# Minibinder substitutions against the ribonuclease P protein component

The target is the ribonuclease P protein component from Candidatus Borkfalkia.

Target sequence: MYTRLKKNNEFQRLFTRGKKCFSPALIILYMPSDRMRLGVCVSKKHGKSVRRNRIKRLLREAFRRECPLFPRGYSVILIPKQAEEYSLSAFEKSLHSAMTREGLLK

Starting minibinder sequence: DDDDEDELALYKMMVKYINRPLAKVFKKNAKSKEERELAKEFKKGAEKVEKMSEDELEEMMEELAKELEEIYGKSPSEVEELFYEALVAQ

Predicted structure:
Amino acid sequence: MYTRLKKNNEFQRLFTRGKKCFSPALIILYMPSDRMRLGVCVSKKHGKSVRRNRIKRLLREAFRRECPLFPRGYSVILIPKQAEEYSLSAFEKSLHSAMTREGLLK
Amino acid sequence: DDDDEDELALYKMMVKYINRPLAKVFKKNAKSKEERELAKEFKKGAEKVEKMSEDELEEMMEELAKELEEIYGKSPSEVEELFYEALVAQ
Repeated sequence: MYTRLKKNNEFQRLFTRGKKCFSPALIILYMPSDRMRLGVCVSKKHGKSVRRNRIKRLLREAFRRECPLFPRGYSVILIPKQAEEYSLSAFEKSLHSAMTREGLLK
Repeated sequence: DDDDEDELALYKMMVKYINRPLAKVFKKNAKSKEERELAKEFKKGAEKVEKMSEDELEEMMEELAKELEEIYGKSPSEVEELFYEALVAQ
């Protein structure tokens, strides 16, 4: 359904030329692509290893659920905002509302 | 595994594109020696990020945040918001 972002120059293009938006739980960088690709950016400030791995799993699942709604391929970087709690529903709603506002969803 | 390398590379890119615009903003607005030195530290961070380990990057970002708190009186939440805004402003 989606693949991981892996190329440094693709990362750089997203940060320099990609479109960027805020949402309640996420900062989202995106640009057109030949398929759905995802990068998640979680740092030590989000918590210890177990907590970071849970955040990554939630981000990937939220993105997986939203993938069918995209009418074409996009490369996306998700950066979670600092919060005391993280939930799948908060990430999914944040992604959905932001991408609807940006005109990217069907 | 491959996830760790990709995640570090992505984190490095995020740090670079936080530090670069903030270096410009703080250089433009600096009025004291301390403020000018902070702007230089953001610039050095953006230039050196590719050579740094993850621990070095986290330590640098923590130090920059502490200097923003001390020099500009920003709270930890204001610093976090400033970093997010820097990413989006490009």

All structures and binding effects here are computed, and however plausible, none has been measured.

## Proline in place of Asp55

In this model, proline in place of the binder's Asp55 appears to leave binding about the same. Asp55, in helix 3, forms a salt bridge with the target's Lys44, which proline only grazes. That charge pair seems dispensable. The starting design remains the parent.

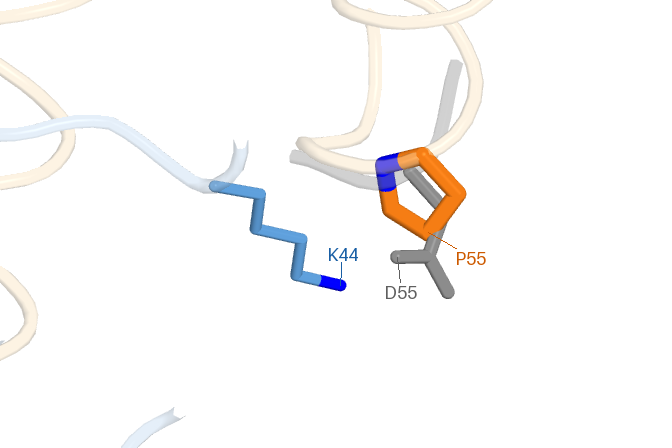
Proline in place of Asp55 near Lys44, with the old side chain gray, the new one orange and target residues blue. The close-ups each come from a single predicted structure, whose polar contacts are dashed; the text goes by what most predictions agree on, which may be fewer bonds.

## Asparagine in place of Met13

Predicted binding with asparagine in place of Met13 is essentially unchanged. In helix 1, methionine rests against the target's Phe11, Gln12 and Phe15. Asparagine gives up Gln12 but hydrogen-bonds to the target's Asn8, while the binder's Asp3 gains a salt bridge with target Arg60. The polar gains may offset the lost nonpolar surface. The parent stays.

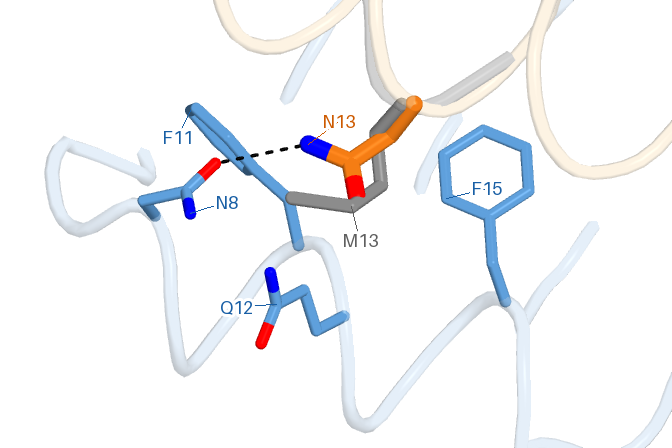
Asparagine in place of Met13, with the target's Asn8, Phe11, Gln12 and Phe15.

## Alanine in place of Asp6

With alanine in place of Asp6, predicted binding improves on the parent. Both side chains lie against the target's Lys6, so that contact does not explain the gain. Alanine may steady the beginning of helix 1, or cost less than a carboxylate to shield from water. This variant becomes the parent.

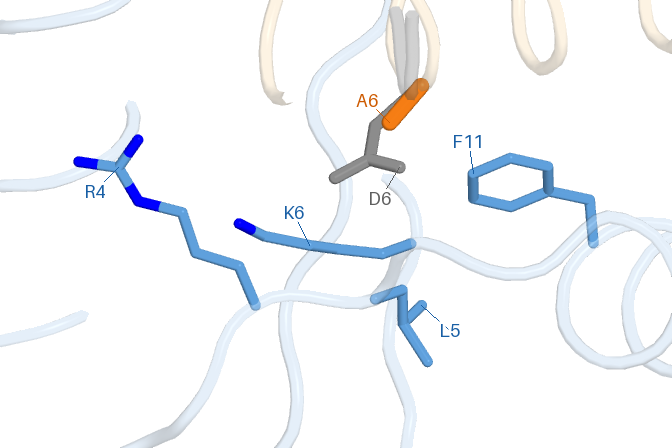
Alanine in place of Asp6, with the target's Arg4, Leu5, Lys6 and Phe11.

## Glutamate for Asp3, phenylalanine for Met13, histidine for Glu80

The variant with glutamate in place of Asp3, phenylalanine in place of Met13 and histidine in place of Glu80 is predicted to bind far more weakly than the parent. In the N-terminal loop, Glu3 keeps the salt bridge to the target's Arg4 but loses the one to Lys6. Phe13 adds target Asn8 to methionine's contacts. In helix 4, His80 still touches target Gln82 but lacks glutamate's hydrogen bond to its backbone. The lost polar bonds may matter, but no substitution is isolated, and none is kept.

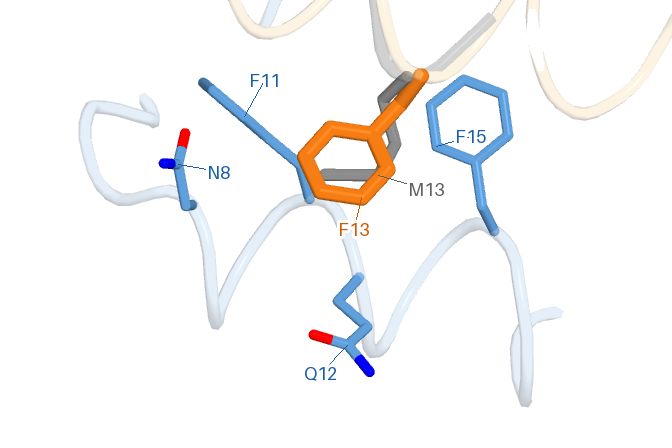
Phenylalanine in place of Met13, with the target's Asn8, Phe11, Gln12 and Phe15.

## Glycine in place of Leu10

Glycine in place of Leu10 appears to leave the modelled binder worse at binding the target. Leucine reaches from helix 1 into a nonpolar site formed by the target's Phe11, Phe15, Gly39, Val40, Cys41 and Ile77. Glycine hardly reaches it, and the binder's Tyr11 also loses Cys41. New contacts from the binder's Ala9 and Tyr17 evidently cannot compensate for an empty site and perhaps a looser helix. Leu10 stays.

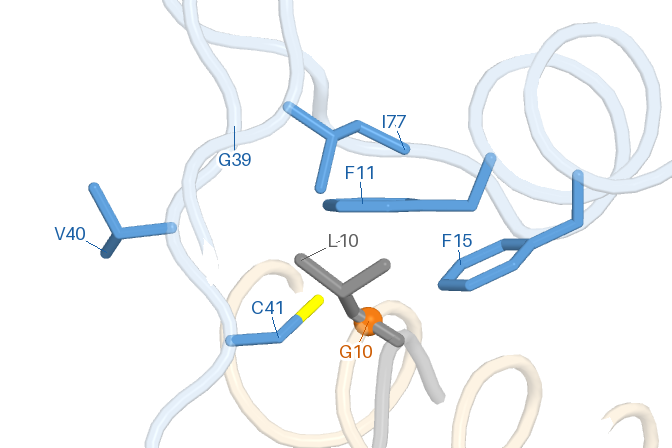
Glycine in place of Leu10, with the target's Phe11, Phe15, Gly39, Val40, Cys41 and Ile77.

## Lysine in place of Glu58

Computed binding with lysine in place of Glu58 is about the same. From helix 3, glutamate lies against the target's Lys44 and hydrogen-bonds to its backbone, whereas lysine keeps only the packing. Tolerance of a charge reversal suggests that this contact contributes little. The parent is retained.

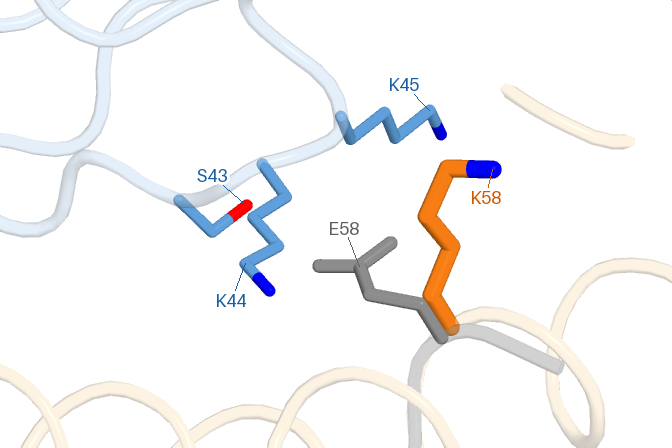
Lysine in place of Glu58, with the target's Ser43, Lys44 and Lys45.

## Asparagine in place of Gln90

With asparagine in place of Gln90, predicted binding holds at the parent's level. This C-terminal residue makes a backbone hydrogen bond to the target's Lys20, which asparagine merely brushes. A bond at a mobile chain end is probably worth little. Gln90 stays.

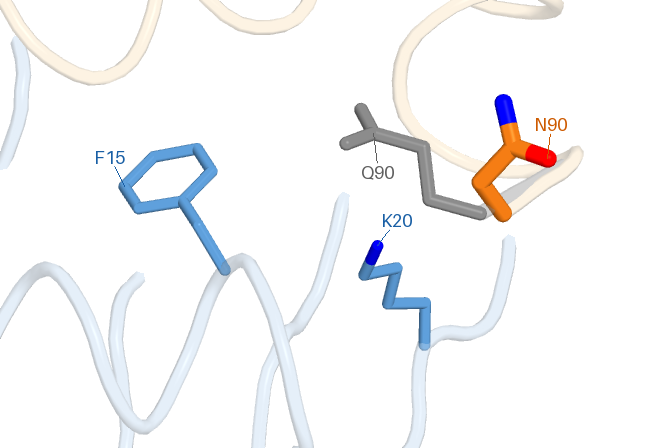
Asparagine in place of Gln90, with the target's Phe15 and Lys20.

## Phenylalanine for Leu10, asparagine for Met13, tyrosine for Glu58

The variant with phenylalanine in place of Leu10, asparagine in place of Met13 and tyrosine in place of Glu58 is a much weaker predicted binder than the parent. Phe10 gains the target's Leu5 but loses Phe15 and Ile77. Asn13 again hydrogen-bonds to target Asn8, and Tyr58 loses the bond to the backbone of target Lys44. Since Asn13 and the loss of that bond were each tolerated earlier, a poorly fitting ring at position 10 is the likeliest cause, though unproven. All are discarded.

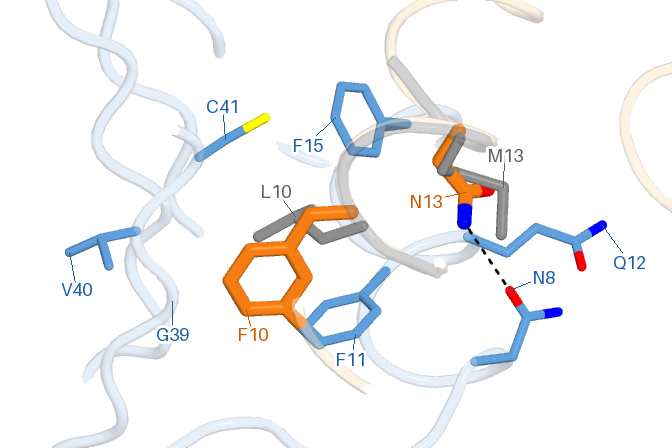
Phenylalanine in place of Leu10 and asparagine in place of Met13, with the target's Asn8, Phe11, Gln12, Phe15, Gly39, Val40 and Cys41.

## Tryptophan in place of Glu54

In the model, tryptophan in place of Glu54 leaves binding no better or worse. Either residue leans from helix 3 onto the target's Lys44. The large ring finds no additional partner, which suggests that bulk has little to offer here. The parent is unchanged.

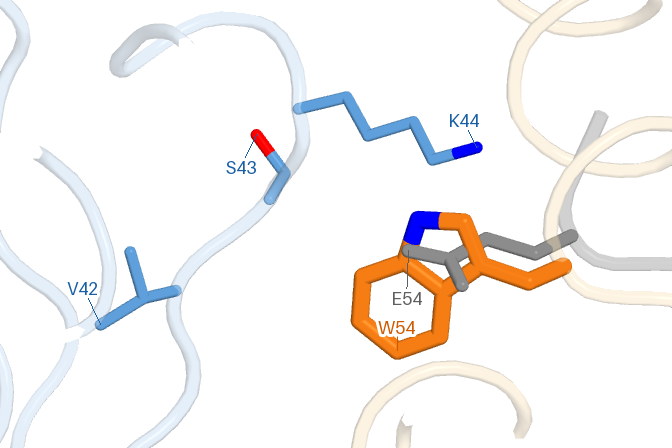
Tryptophan in place of Glu54, with the target's Val42, Ser43 and Lys44.

## Phenylalanine for Leu10, arginine for Met13, glutamine for Glu54

Predicted binding with phenylalanine in place of Leu10, arginine in place of Met13 and glutamine in place of Glu54 is far weaker. The complex cannot be placed reliably, so the new contacts are unknown. Phe10 may crowd leucine's site, and Arg13 brings charge to the target's Phe11 and Phe15, but their effects cannot be separated. Nothing is carried forward.

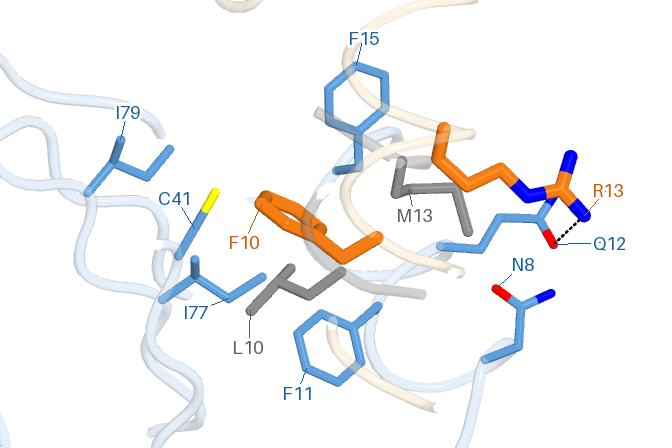
Phenylalanine in place of Leu10 and arginine in place of Met13, with the target's Asn8, Phe11, Gln12, Phe15, Cys41, Ile77 and Ile79.

## Methionine in place of Leu87

With methionine in place of Leu87, computed binding stays level with the parent. From helix 4, leucine touches the target's Phe15, and methionine extends to Ile27 and Ile79 as well. Either nonpolar side chain seems to suit this patch, with no clear benefit from the extra reach. Leu87 stays.

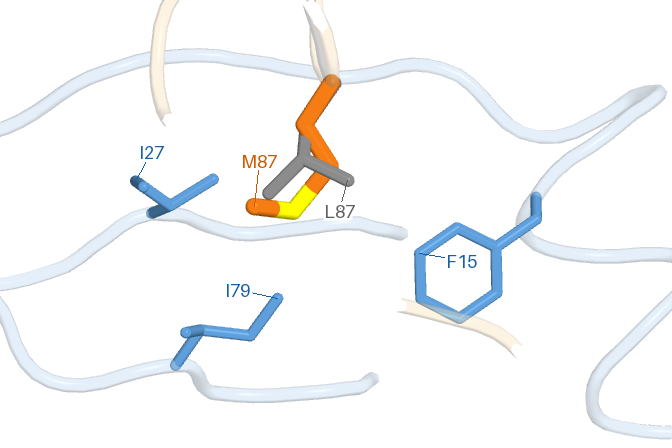
Methionine in place of Leu87, with the target's Phe15, Ile27 and Ile79.

## Tryptophan in place of Tyr84

The variant with tryptophan in place of Tyr84 is comparable to the parent in predicted binding. Tyrosine, in helix 4, covers the target's Phe22, Ile27 and Lys81 and hydrogen-bonds to the backbone of Gln82. Tryptophan keeps Phe22 and Ile27 but trades the rest for Ile79. Aromatic cover may matter more than the particular ring. Tyr84 is retained.

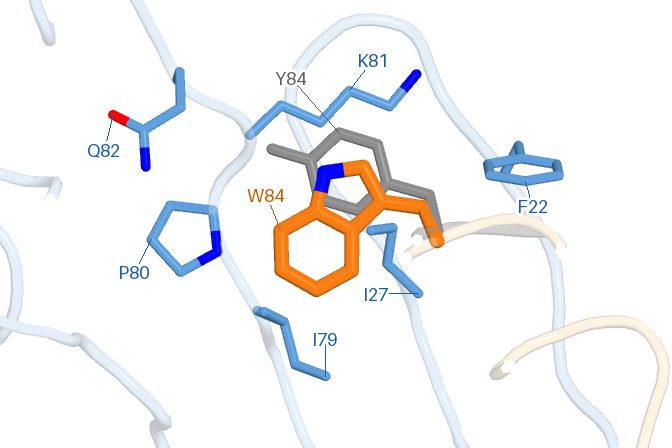
Tryptophan in place of Tyr84, with the target's Phe22, Ile27, Ile79, Pro80, Lys81 and Gln82.

## Leucine for Ala9, tryptophan for Met13, aspartate for Glu56

In this model, leucine in place of Ala9, tryptophan in place of Met13 and aspartate in place of Glu56 together appear to improve binding. Leu9 keeps alanine's contact with the target's Phe11 and adds Asn8. Trp13 retains methionine's partners while also packing against and hydrogen-bonding to Asn8. Position 56, in helix 3, has no lasting target contact in either form.

Fuller coverage of the target's helix plausibly outweighs the contacts that fade, those of the binder's Tyr17, Glu54 and Leu87 with target Thr16, Lys44 and Phe15 respectively. No single substitution can be credited, and all three enter the new parent.

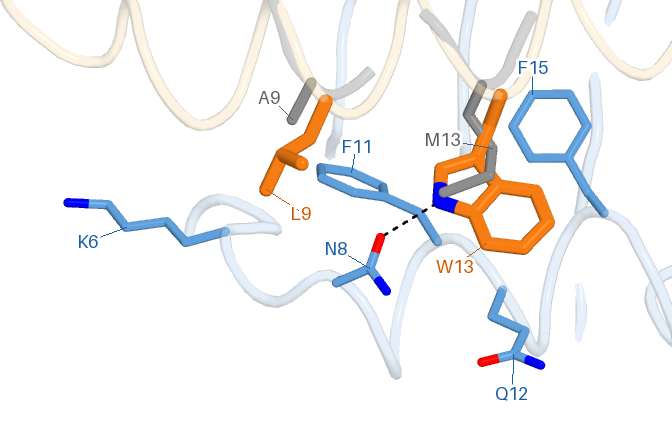
Tryptophan in place of Met13 and leucine in place of Ala9, with the target's Lys6, Asn8, Phe11, Gln12 and Phe15.

## Tyrosine for Leu10, aspartate for Glu54, tyrosine for Glu58

Computed binding with tyrosine in place of Leu10, aspartate in place of Glu54 and tyrosine in place of Glu58 is much weaker. No trustworthy bound arrangement emerges to compare contacts. Positions 54 and 58 have tolerated other substitutions, so suspicion falls on Tyr10, whose ring and hydroxyl may not fit leucine's nonpolar site. The parent stands.

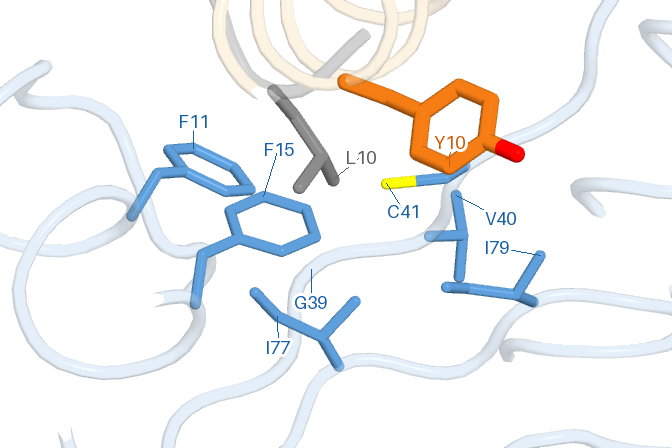
Tyrosine in place of Leu10, with the target's Phe11, Phe15, Gly39, Val40, Cys41, Ile77 and Ile79.

## Glutamate for Asp3, glycine for Leu10, aspartate for Glu58

With glutamate in place of Asp3, glycine in place of Leu10 and aspartate in place of Glu58, predicted binding deteriorates relative to the parent. Glu3 pairs with the target's Arg4 and Arg60 instead of Arg4 and Lys6, and Asp58 exchanges the backbone bond to target Lys44 for a salt bridge. Gly10 vacates the nonpolar site, and the binder's Tyr11 and Met14 lose target Cys41. Glycine alone was harmful earlier, making it the probable cause. None is kept.

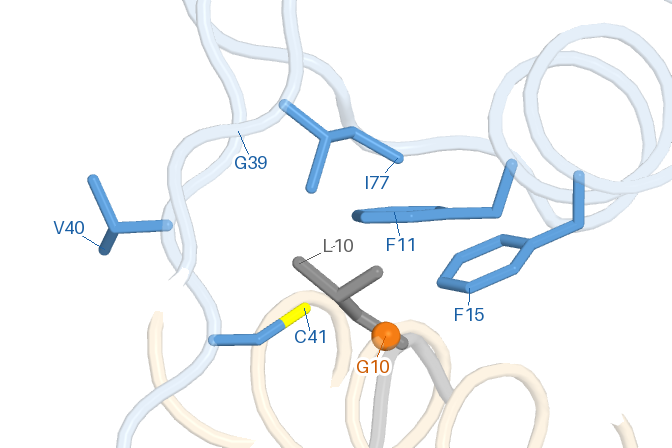
Glycine in place of Leu10, with the target's Phe11, Phe15, Gly39, Val40, Cys41 and Ile77.

## Histidine for Tyr17, glutamate for Tyr84, leucine for Glu85

The variant with histidine in place of Tyr17, glutamate in place of Tyr84 and leucine in place of Glu85 is a weaker predicted binder than the parent. His17, in helix 1, keeps the target's Phe15 and adds Thr16, while Leu85 touches target Phe22 as glutamate did. Glu84 keeps tyrosine's packing partners but loses the bond to the backbone of target Gln82. Putting a charge against the target's Phe22 and Ile27 may be the cost, though it is not tested alone. The parent stays.

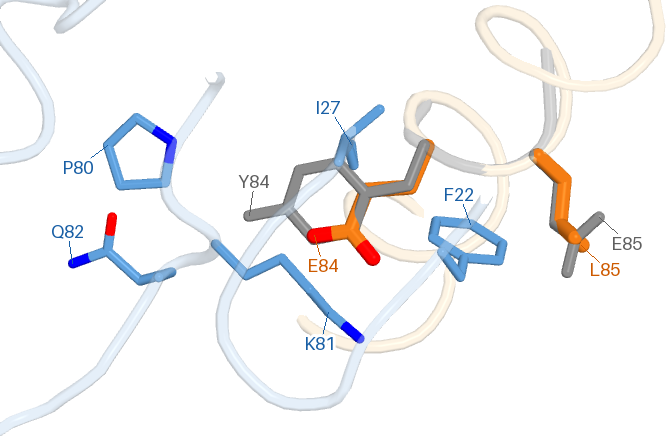
Glutamate in place of Tyr84 and leucine in place of Glu85, with the target's Phe22, Ile27, Pro80, Lys81 and Gln82.

## Glutamine in place of Leu87

Glutamine in place of Leu87 appears to leave the modelled binder far worse at binding. In this parent, leucine only skims the target's Phe15, Lys20, Ile27 and Ile79, and glutamine grazes just Lys20. The binder's Glu80 regains its bond to the backbone of target Gln82, but Tyr84 loses its own, along with target Phe22, and Met14 loses target Ile79. Given that methionine was tolerated, a nonpolar residue here probably holds neighboring side chains in position. Leu87 stays.

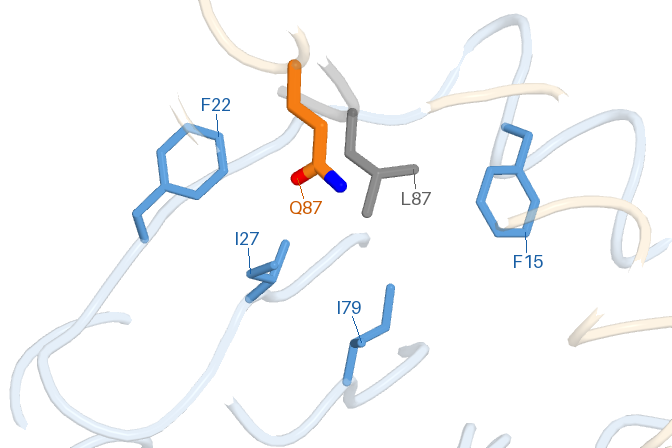
Glutamine in place of Leu87, with the target's Phe15, Phe22, Ile27 and Ile79.

## Glutamate in place of Asp3

Predicted binding with glutamate in place of Asp3 is about the same. The longer acid keeps the salt bridge to the target's Arg4 and swaps Lys6 for Arg60. This basic patch seems to accept either acid, which suggests that Glu3 was not the main problem in the earlier combinations. The parent is retained.

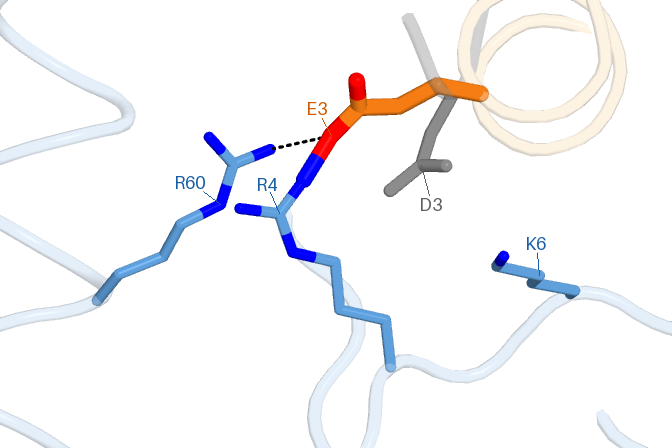
Glutamate in place of Asp3, with the target's Arg4, Lys6 and Arg60.

## The final design and what the target favors

The best design carries alanine in place of Asp6, leucine in place of Ala9, tryptophan in place of Met13 and aspartate in place of Glu56. It is predicted to bind far better than the starting design, with a confidently modelled interface.

Final sequence: DDDDEAELLLYKWMVKYINRPLAKVFKKNAKSKEERELAKEFKKGAEKVEKMSEDDLEEMMEELAKELEEIYGKSPSEVEELFYEALVAQ

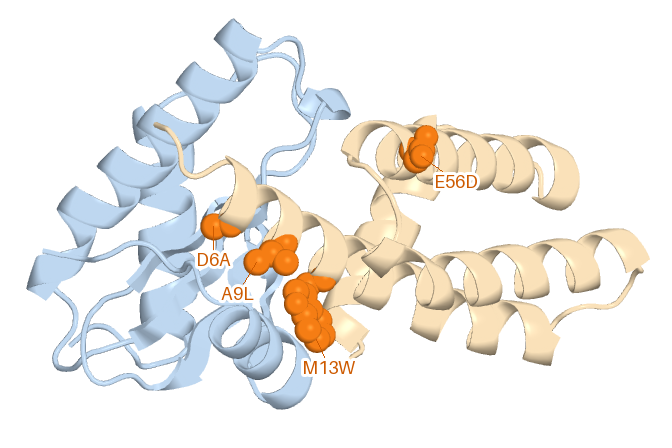
The final complex, with the target pale blue, the binder pale orange and side chains that differ from the start shown as orange spheres.

The predictions favor an interface carried by the binder's helices 1 and 4. Position 10 suits leucine, seated among the target's Phe11, Phe15, Cys41 and Ile77, with the binder's Tyr11 and Met14 alongside. Alanine is favored at position 6, and Leu9 with Trp13, tested only in combination, covers the target's Asn8 and Phe11. In helix 4, position 84 suits an aromatic ring against the target's Phe22 and Ile27, and position 87 suits leucine or methionine.

Acids at binder positions 3 and 7 complement the target's basic residues, although position 7 is untested. Helix 3, facing target Lys44, and the C-terminal residue tolerate the single substitutions tried. The predictions argue against glycine at position 10 and glutamine at position 87 and, on the weaker evidence of combined substitutions, against aromatic rings at position 10 and an acid at position 84.